Target, an Lrp/AsnC family transcriptional regulator from Halosolutus: MGDSDTIDRELLLAVLDESQPATVPDLAASLDAHPMTVERHCERLQRSGEIRQCTGGAYTLSEGVRTDRTAAD

Starting nanobody (VHH): QVQLVESGGGLVQAGGSLRLSCTASGYISPFNSMAWYRQAPGKERELVAAITKDGSTNYADSVKGRFTISRDNTKNTVSLQMDSLKPEDTAVYYCNAELFVPVTGSVLEFWGQGTQVTVSS

In silico complex, binder last:
């Protein structure tokens, strides 16, 4: 489990793009991070408009957000 | 964009050594596997070495005993120590990382831009 507030923003968005709608526990499992740390990052990304919370508490990417899940595309 | 950045490439004489490093823009602990691939002109990209999050390693036969992959989660780096280099090792070396997404069962894959290694006689 990571011990810093430095979850890579781009990695979080790539994981969310793959698994959306995703809950904080789903994201934490993929990111090898504490759920509270993931939640703080999700709150920040929501405030910036990059993600939004669905009915039921899961997160999705906001419309128009692109991620690059593979560098080889 | 997730970024993997390679460094340490260059020109070296046969028999020499180089150490490649790959740094992720964030922490590397979530990546199930990190690896080095290489591609020489006119050839297909090939696996050189891979290391899992639990430290298991795998090497191409052509580099066994000469190359060592290592992973340091505290420095967020994966390195490839290349000893006893041969002209045949000349290639662009690419860092690769894989992340397993448990909820979907999918694997996300990320690549660096590559670093040139040239071994002269």
């Amino acid at each position: 489990m990571g011990d810093s507030d430095t979850i890579d923003r781009e990695l979080l968005l790539a994981v969310l793009d793959e698994s959306q709608p995703a809950t904080v526990p789903d994201l934490a499992a993929s990111l090898d991070a504490h759920p509270m740390t993931v939640e703080r990052h999700c709150e920040r990304l929501q405030r910036s408009g990059e993600i939004r919370q669905c009915t039921g508490g899961a997160y999705t990417l906001s419309e128009g957000v692109r991620t690059d899940r593979t560098a080889a595309d | 964009q997730v970024q993997l950045v390679e460094s340490g490439g260059g020109l070296v004489q046969a028999g020499g050594s180089l150490r490649l490093s790959c740094t992720a823009s964030g922490y590397i602990s979530p990546f199930n596997s990190m690896a080095w691939y290489r591609q020489a002109p006119g050839k297909e990209r090939e696996l050189v070495a891979a290391i899992t999050k639990d430290g298991s390693t795998n090497y191409a036969d052509s580099v066994k005993g000469r190359f060592t992959i290592s992973r340091d989660n505290t420095k967020n780096t994966v390195s490839l120590q290349m000893d006893s280099l041969k002209p045949e090792d000349t290639a662009v070396y690419y860092c690769n990382a894989e992340l397993f997404v448990p909820v979907t069962g999918s694997v996300l894959e990320f690549w660096g831009q590559g670093t040139q290694v040239t071994v002269s006689s």

The site is largely helical. Target L11, A14, V15 and L31 form a hydrophobic patch bordered by acidic E10, E18, D26 and D32, and the nanobody covers it mainly with CDR1, CDR3 and its N-terminus. Numbering is sequential along each chain and follows no antibody scheme. All structures and outcomes are computational predictions, with none measured in a laboratory.

## Round 1: V101Y/L108F

In CDR3, V101 rests against target E18, and L108 against target A14, V15, E18 and R69. Incorporating V101Y/L108F is predicted to reduce affinity sharply. No reliable pose emerges, possibly because one or both rings crowd the helix.

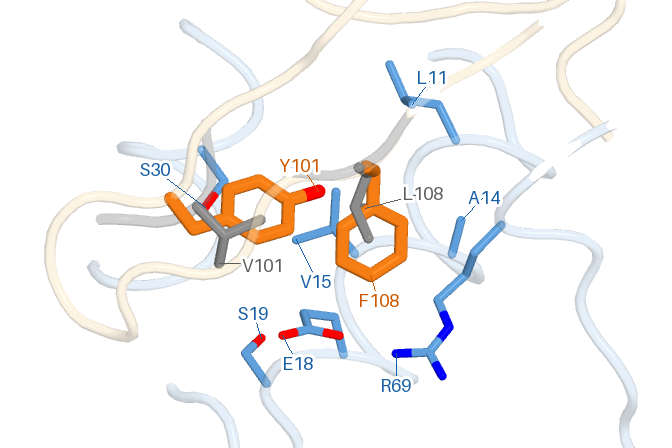
V101Y/L108F overlaid on the earlier pose near target A14, V15 and E18, with old side chains gray, new ones orange and target residues blue. Here and below, any dashes link polar atoms that lie close in one sampled model; a bond that most other predictions lack is treated as absent in the text.

## Round 2: P30V/F100N

P30 in CDR1 contacts target L31, while F100 in CDR3 grazes target S30. After P30V/F100N, the binder is expected to gain affinity, and it becomes the baseline. V30 reaches both target L11 and L31, N100 still grazes target S30, and binder L99 loses target V15. Broader hydrophobic contact by valine may help, but the two mutations are not tested separately.

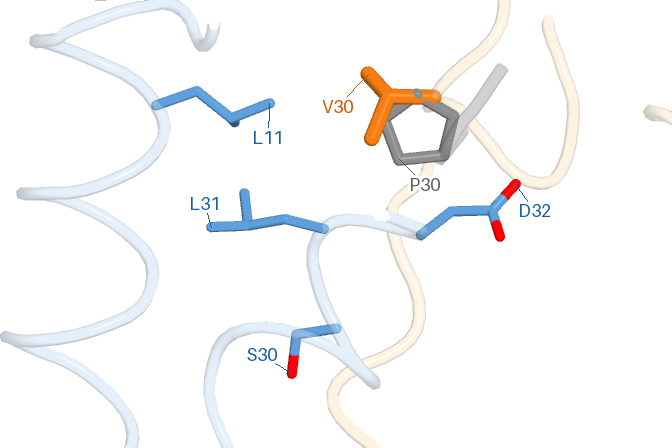
P30V beside target L11 and L31.

## Round 3: V30F/L108G

Binder V30 spans target L11 and L31, and binder L108 covers target A14, V15 and E18. The modelled effect of V30F/L108G on binding is strongly detrimental. The complex cannot be placed with confidence. Phenylalanine may be too bulky, while glycine removes a side chain that covers the helix.

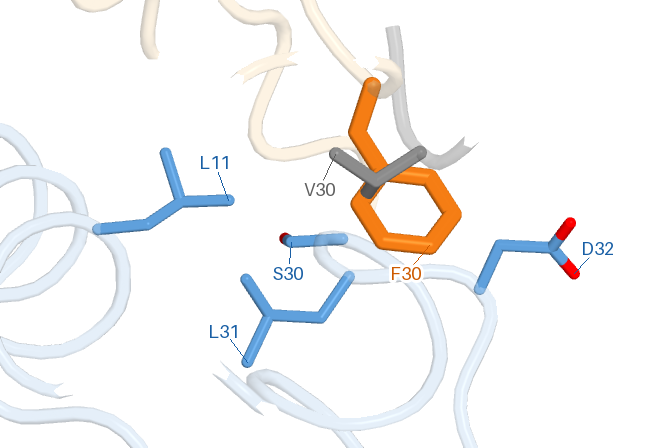
V30F near target L11 and L31.

## Round 4: K53Y/F110M

K53 in CDR2 forms a salt bridge with target D32, and F110 in CDR3 lies on target L11 and A14. In this binder, K53Y/F110M greatly reduces predicted binding. The pose is unresolved, and loss of the charge pair, the ring at 110 or both could be responsible.

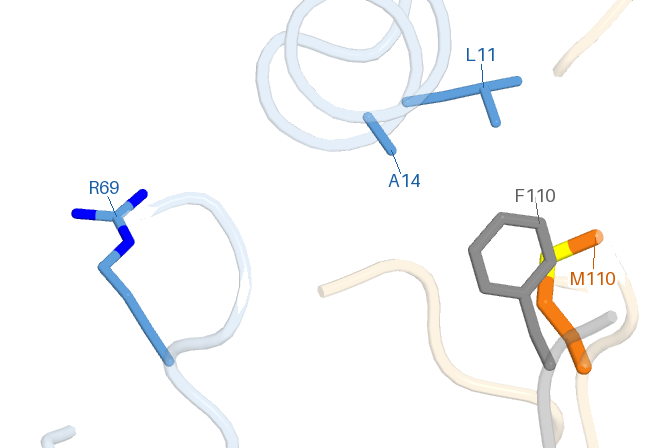
F110M beside target L11, A14 and R69.

## Round 5: T104R

T104 in CDR3 touches target S19. Should T104R be made, recognition of the target is predicted to improve, so the mutation joins the baseline. Arginine keeps that contact and hydrogen-bonds to the backbone of target S19 and Q20, although binder S106 stops packing against target E18. Its long side chain probably brings hydrogen-bond donors within reach of the carbonyls, and its charge may suit the acidic surroundings.

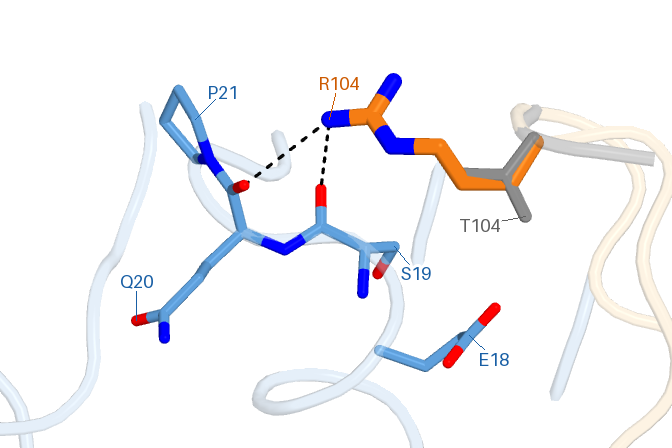
T104R beside target E18, S19, Q20 and P21.

## Round 6: R104S

Binder R104 bonds to the backbone of target S19 and Q20. R104S in the binder is computed to weaken binding to the target considerably. Serine bonds to target E18 instead, binder S106 regains its packing there, and binder F110 loses target A14. A short hydroxyl side chain apparently cannot replace arginine's reach or charge.

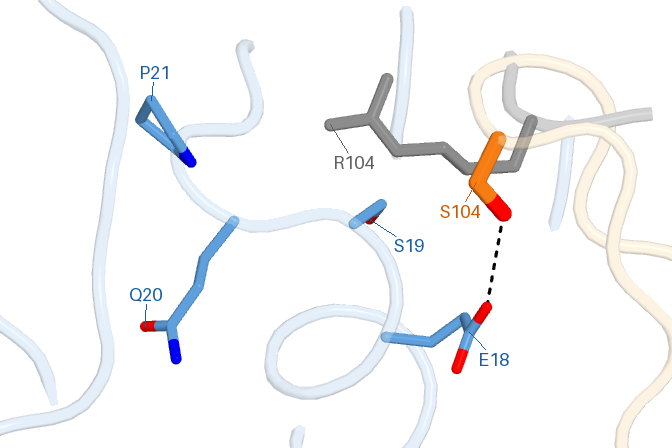
R104S near target E18, S19 and Q20.

## Round 7: K53E

Binder K53 pairs with target D32. Incorporating K53E is expected to reduce affinity severely. No dependable pose results. Glutamate would turn an attraction into a repulsion, so this single mutation suggests that the charge here matters.

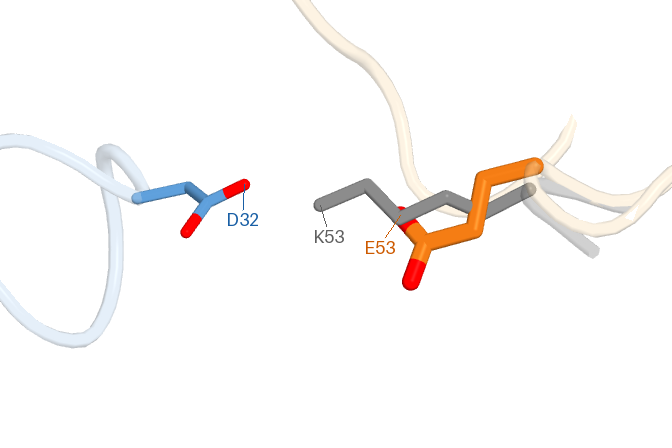
K53E overlaid on the earlier pose beside target D32.

## Round 8: V30K/R104W

Binder V30 sits on target L11 and L31, and binder R104 engages target S19 and Q20. After V30K/R104W, the binder shows a large predicted loss in affinity relative to the baseline. Its placement is uncertain. Lysine may put a charge against the leucines, and tryptophan is unlikely to reproduce arginine's hydrogen bonds.

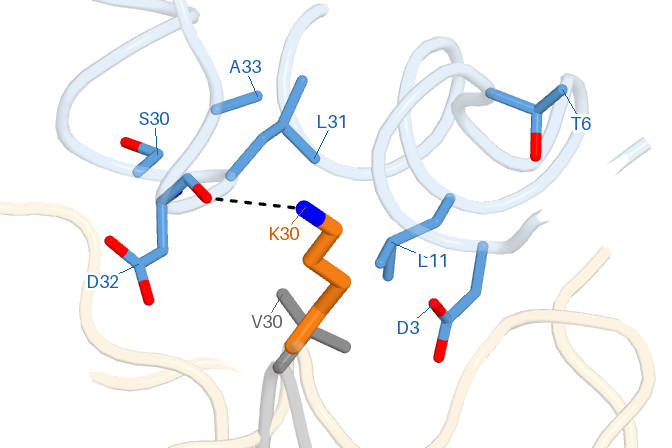
V30K near target L11, L31 and D32.

## Round 9: F110L

Binder F110 covers target L11 and A14. The computed effect of F110L on binding is highly unfavorable. No well-defined complex is obtained. Because leucine is also nonpolar, the position seems to need the breadth or shape of an aromatic ring.

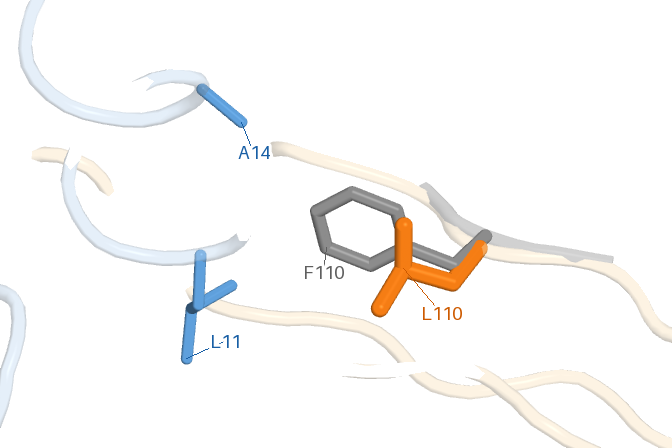
F110L overlaid on the earlier pose beside target L11 and A14.

## Round 10: V30L

Binder V30 contacts target L11 and L31. In this binder, V30L markedly reduces modelled binding. Leucine only skims those residues, and neighboring binder F31 loses target L11. The longer side chain makes less contact, suggesting that compact valine lets CDR1 seat more closely.

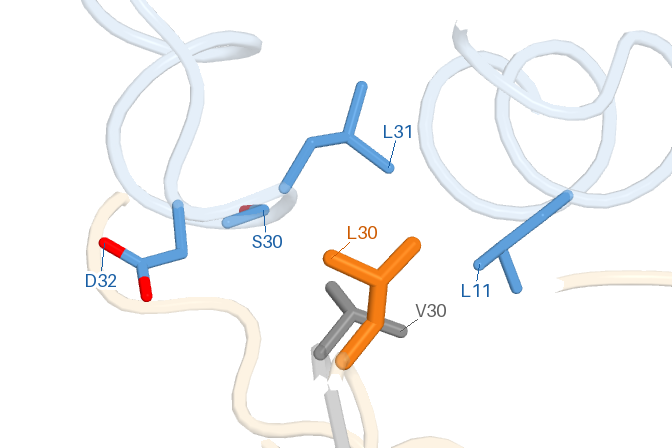
V30L beside target L11 and L31.

## Round 11: V30Y/V101S

Binder V30 meets the two target leucines, and binder V101 meets target E18. Should V30Y/V101S be made, recognition is expected to deteriorate substantially. The pose is unreliable. Tyrosine may overfill position 30, and serine may give up useful nonpolar contact at 101.

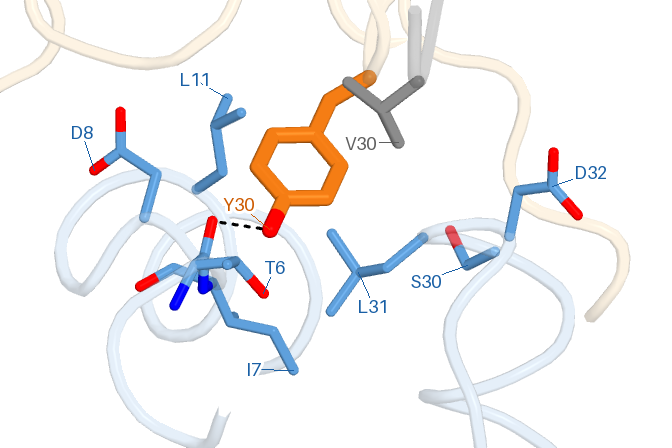
V30Y near target I7, L11 and L31.

## Round 12: F31L/N100D

F31 in CDR1 leans on target L11, while binder N100 lightly touches target S30. F31L/N100D is predicted to weaken binding to the target greatly. No convincing pose is found. Plausible causes are the loss of the ring and the addition of negative charge near an acidic surface.

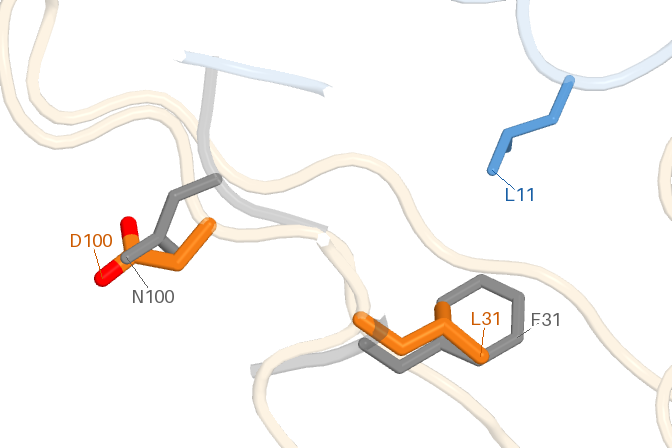
F31L/N100D overlaid on the earlier pose with target L11.

## Round 13: F31Y/F110W

Binder F31 and F110 both contact target L11, and F110 also reaches target A14. Incorporating F31Y/F110W is predicted to boost affinity, and both mutations enter the baseline. Both new rings rest on target L11, though W110 lacks the A14 contact. Binder N100 gains a backbone hydrogen bond to target S30, while framework S25 loses its bond to target D8. The larger aromatics may settle the loops more favorably, but neither can be credited alone.

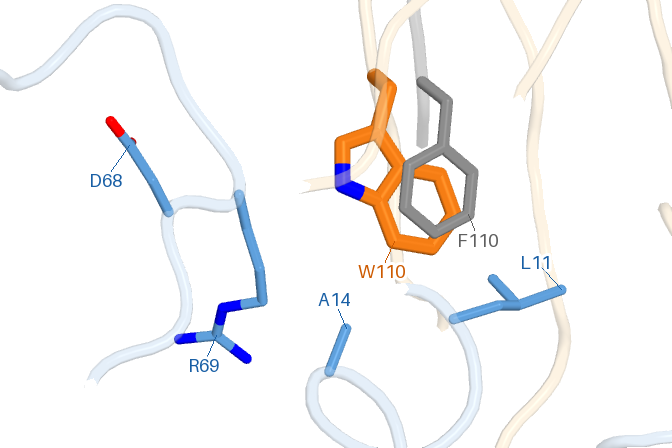
F110W near target L11, A14, D68 and R69.

## Round 14: L99M

L99 in CDR3 lies against target L11. After L99M, the binder is expected to lose affinity relative to the baseline. Methionine keeps the contact and binder Y27 gains one with target S4, but binder N100 loses its bond to target S30. Branched leucine may hold the adjacent backbone in place better than flexible methionine.

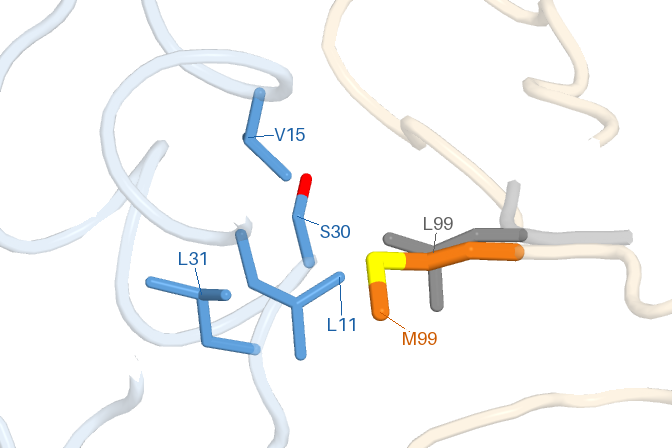
L99M near target L11, V15, S30 and L31.

## Round 15: K53V/L99T

Binder K53 bridges to target D32, and binder L99 touches target L11. The predicted effect of K53V/L99T on binding is severely detrimental. No trustworthy pose remains. Valine cannot form the salt bridge and threonine offers less hydrophobic surface, so either may contribute.

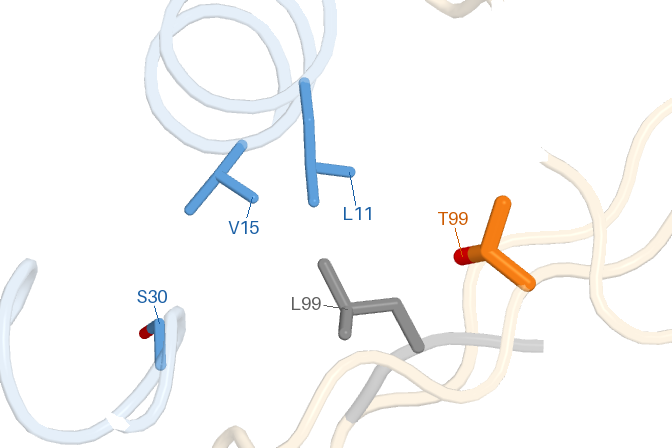
L99T near target L11, V15 and S30.

## Round 16: Y27K/L99A

Y27 in CDR1 brushes target T6, and binder L99 contacts target L11. In this binder, Y27K/L99A sharply reduces computed binding. K27 meets target D3, while A99 has no persistent partner. Binder V107 and E109 form backbone hydrogen bonds with target A72 and T70, respectively. These contacts near the target's termini apparently fail to compensate, perhaps because packing on the central patch matters more.

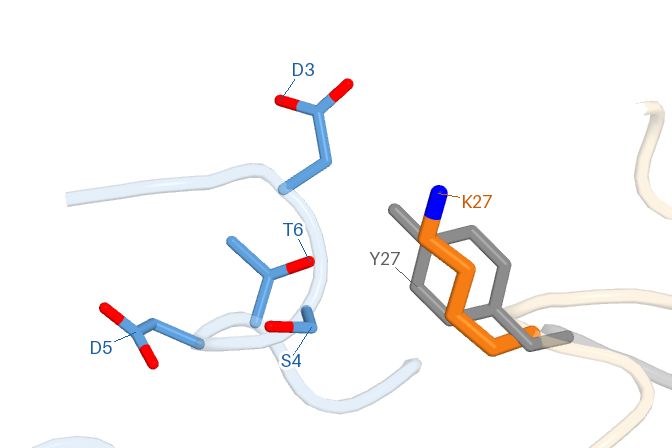
Y27K beside target D3, S4, D5 and T6.

## Round 17: V101M

Binder V101 rests on target E18. Should V101M be made, recognition is predicted to deteriorate greatly. Methionine adds contact with target V15, but binder L99 leaves target L11, and binder N100 and S106 lose their hydrogen bonds to target S30 and E18. The longer side chain probably displaces the surrounding loop.

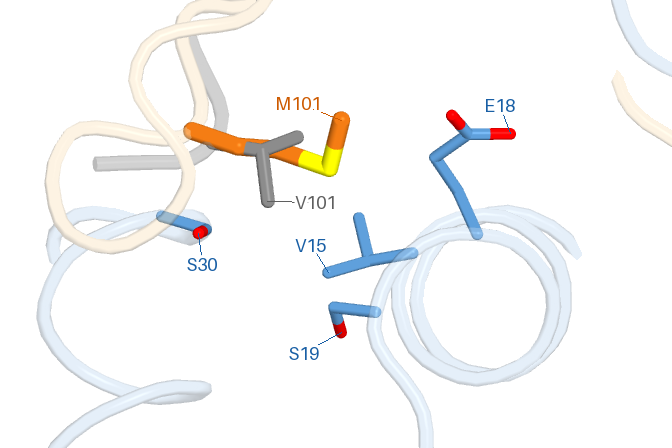
V101M near target V15, E18, S19 and S30.

## Final design and target preferences

The best design is that of round 13. It carries P30V/F31Y/F100N/T104R/F110W, has a confidently modelled interface and is predicted to bind far better than the starting nanobody.

Final sequence: QVQLVESGGGLVQAGGSLRLSCTASGYISVYNSMAWYRQAPGKERELVAAITKDGSTNYADSVKGRFTISRDNTKNTVSLQMDSLKPEDTAVYYCNAELNVPVRGSVLEWWGQGTQVTVSS

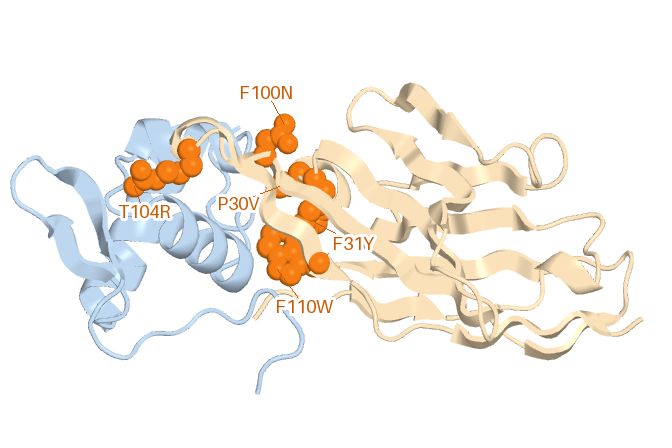
The final complex, with the target pale blue, the binder pale orange and side chains that differ from the start as orange spheres.

The predictions favor a binder that surrounds target L11 with closely fitted hydrophobic side chains, here V2, V30, Y31, L99 and W110. Position 30 suits compact valine, 99 suits leucine and 110 suits an aromatic ring. A ring at 31 and leucine at 108, over target A14 and V15, also appear useful, although that evidence comes only from paired mutations.

Around this patch, the predictions favor binder K53 opposite target D32, binder R104 at the backbone of target S19 and Q20, and valine at 101 beside target E18. They disfavor bulkier residues at 30 and 101, charge reversal at 53, short side chains at 104, and new contacts that come at the expense of packing on target L11 or the hydrogen bonds made by CDR3.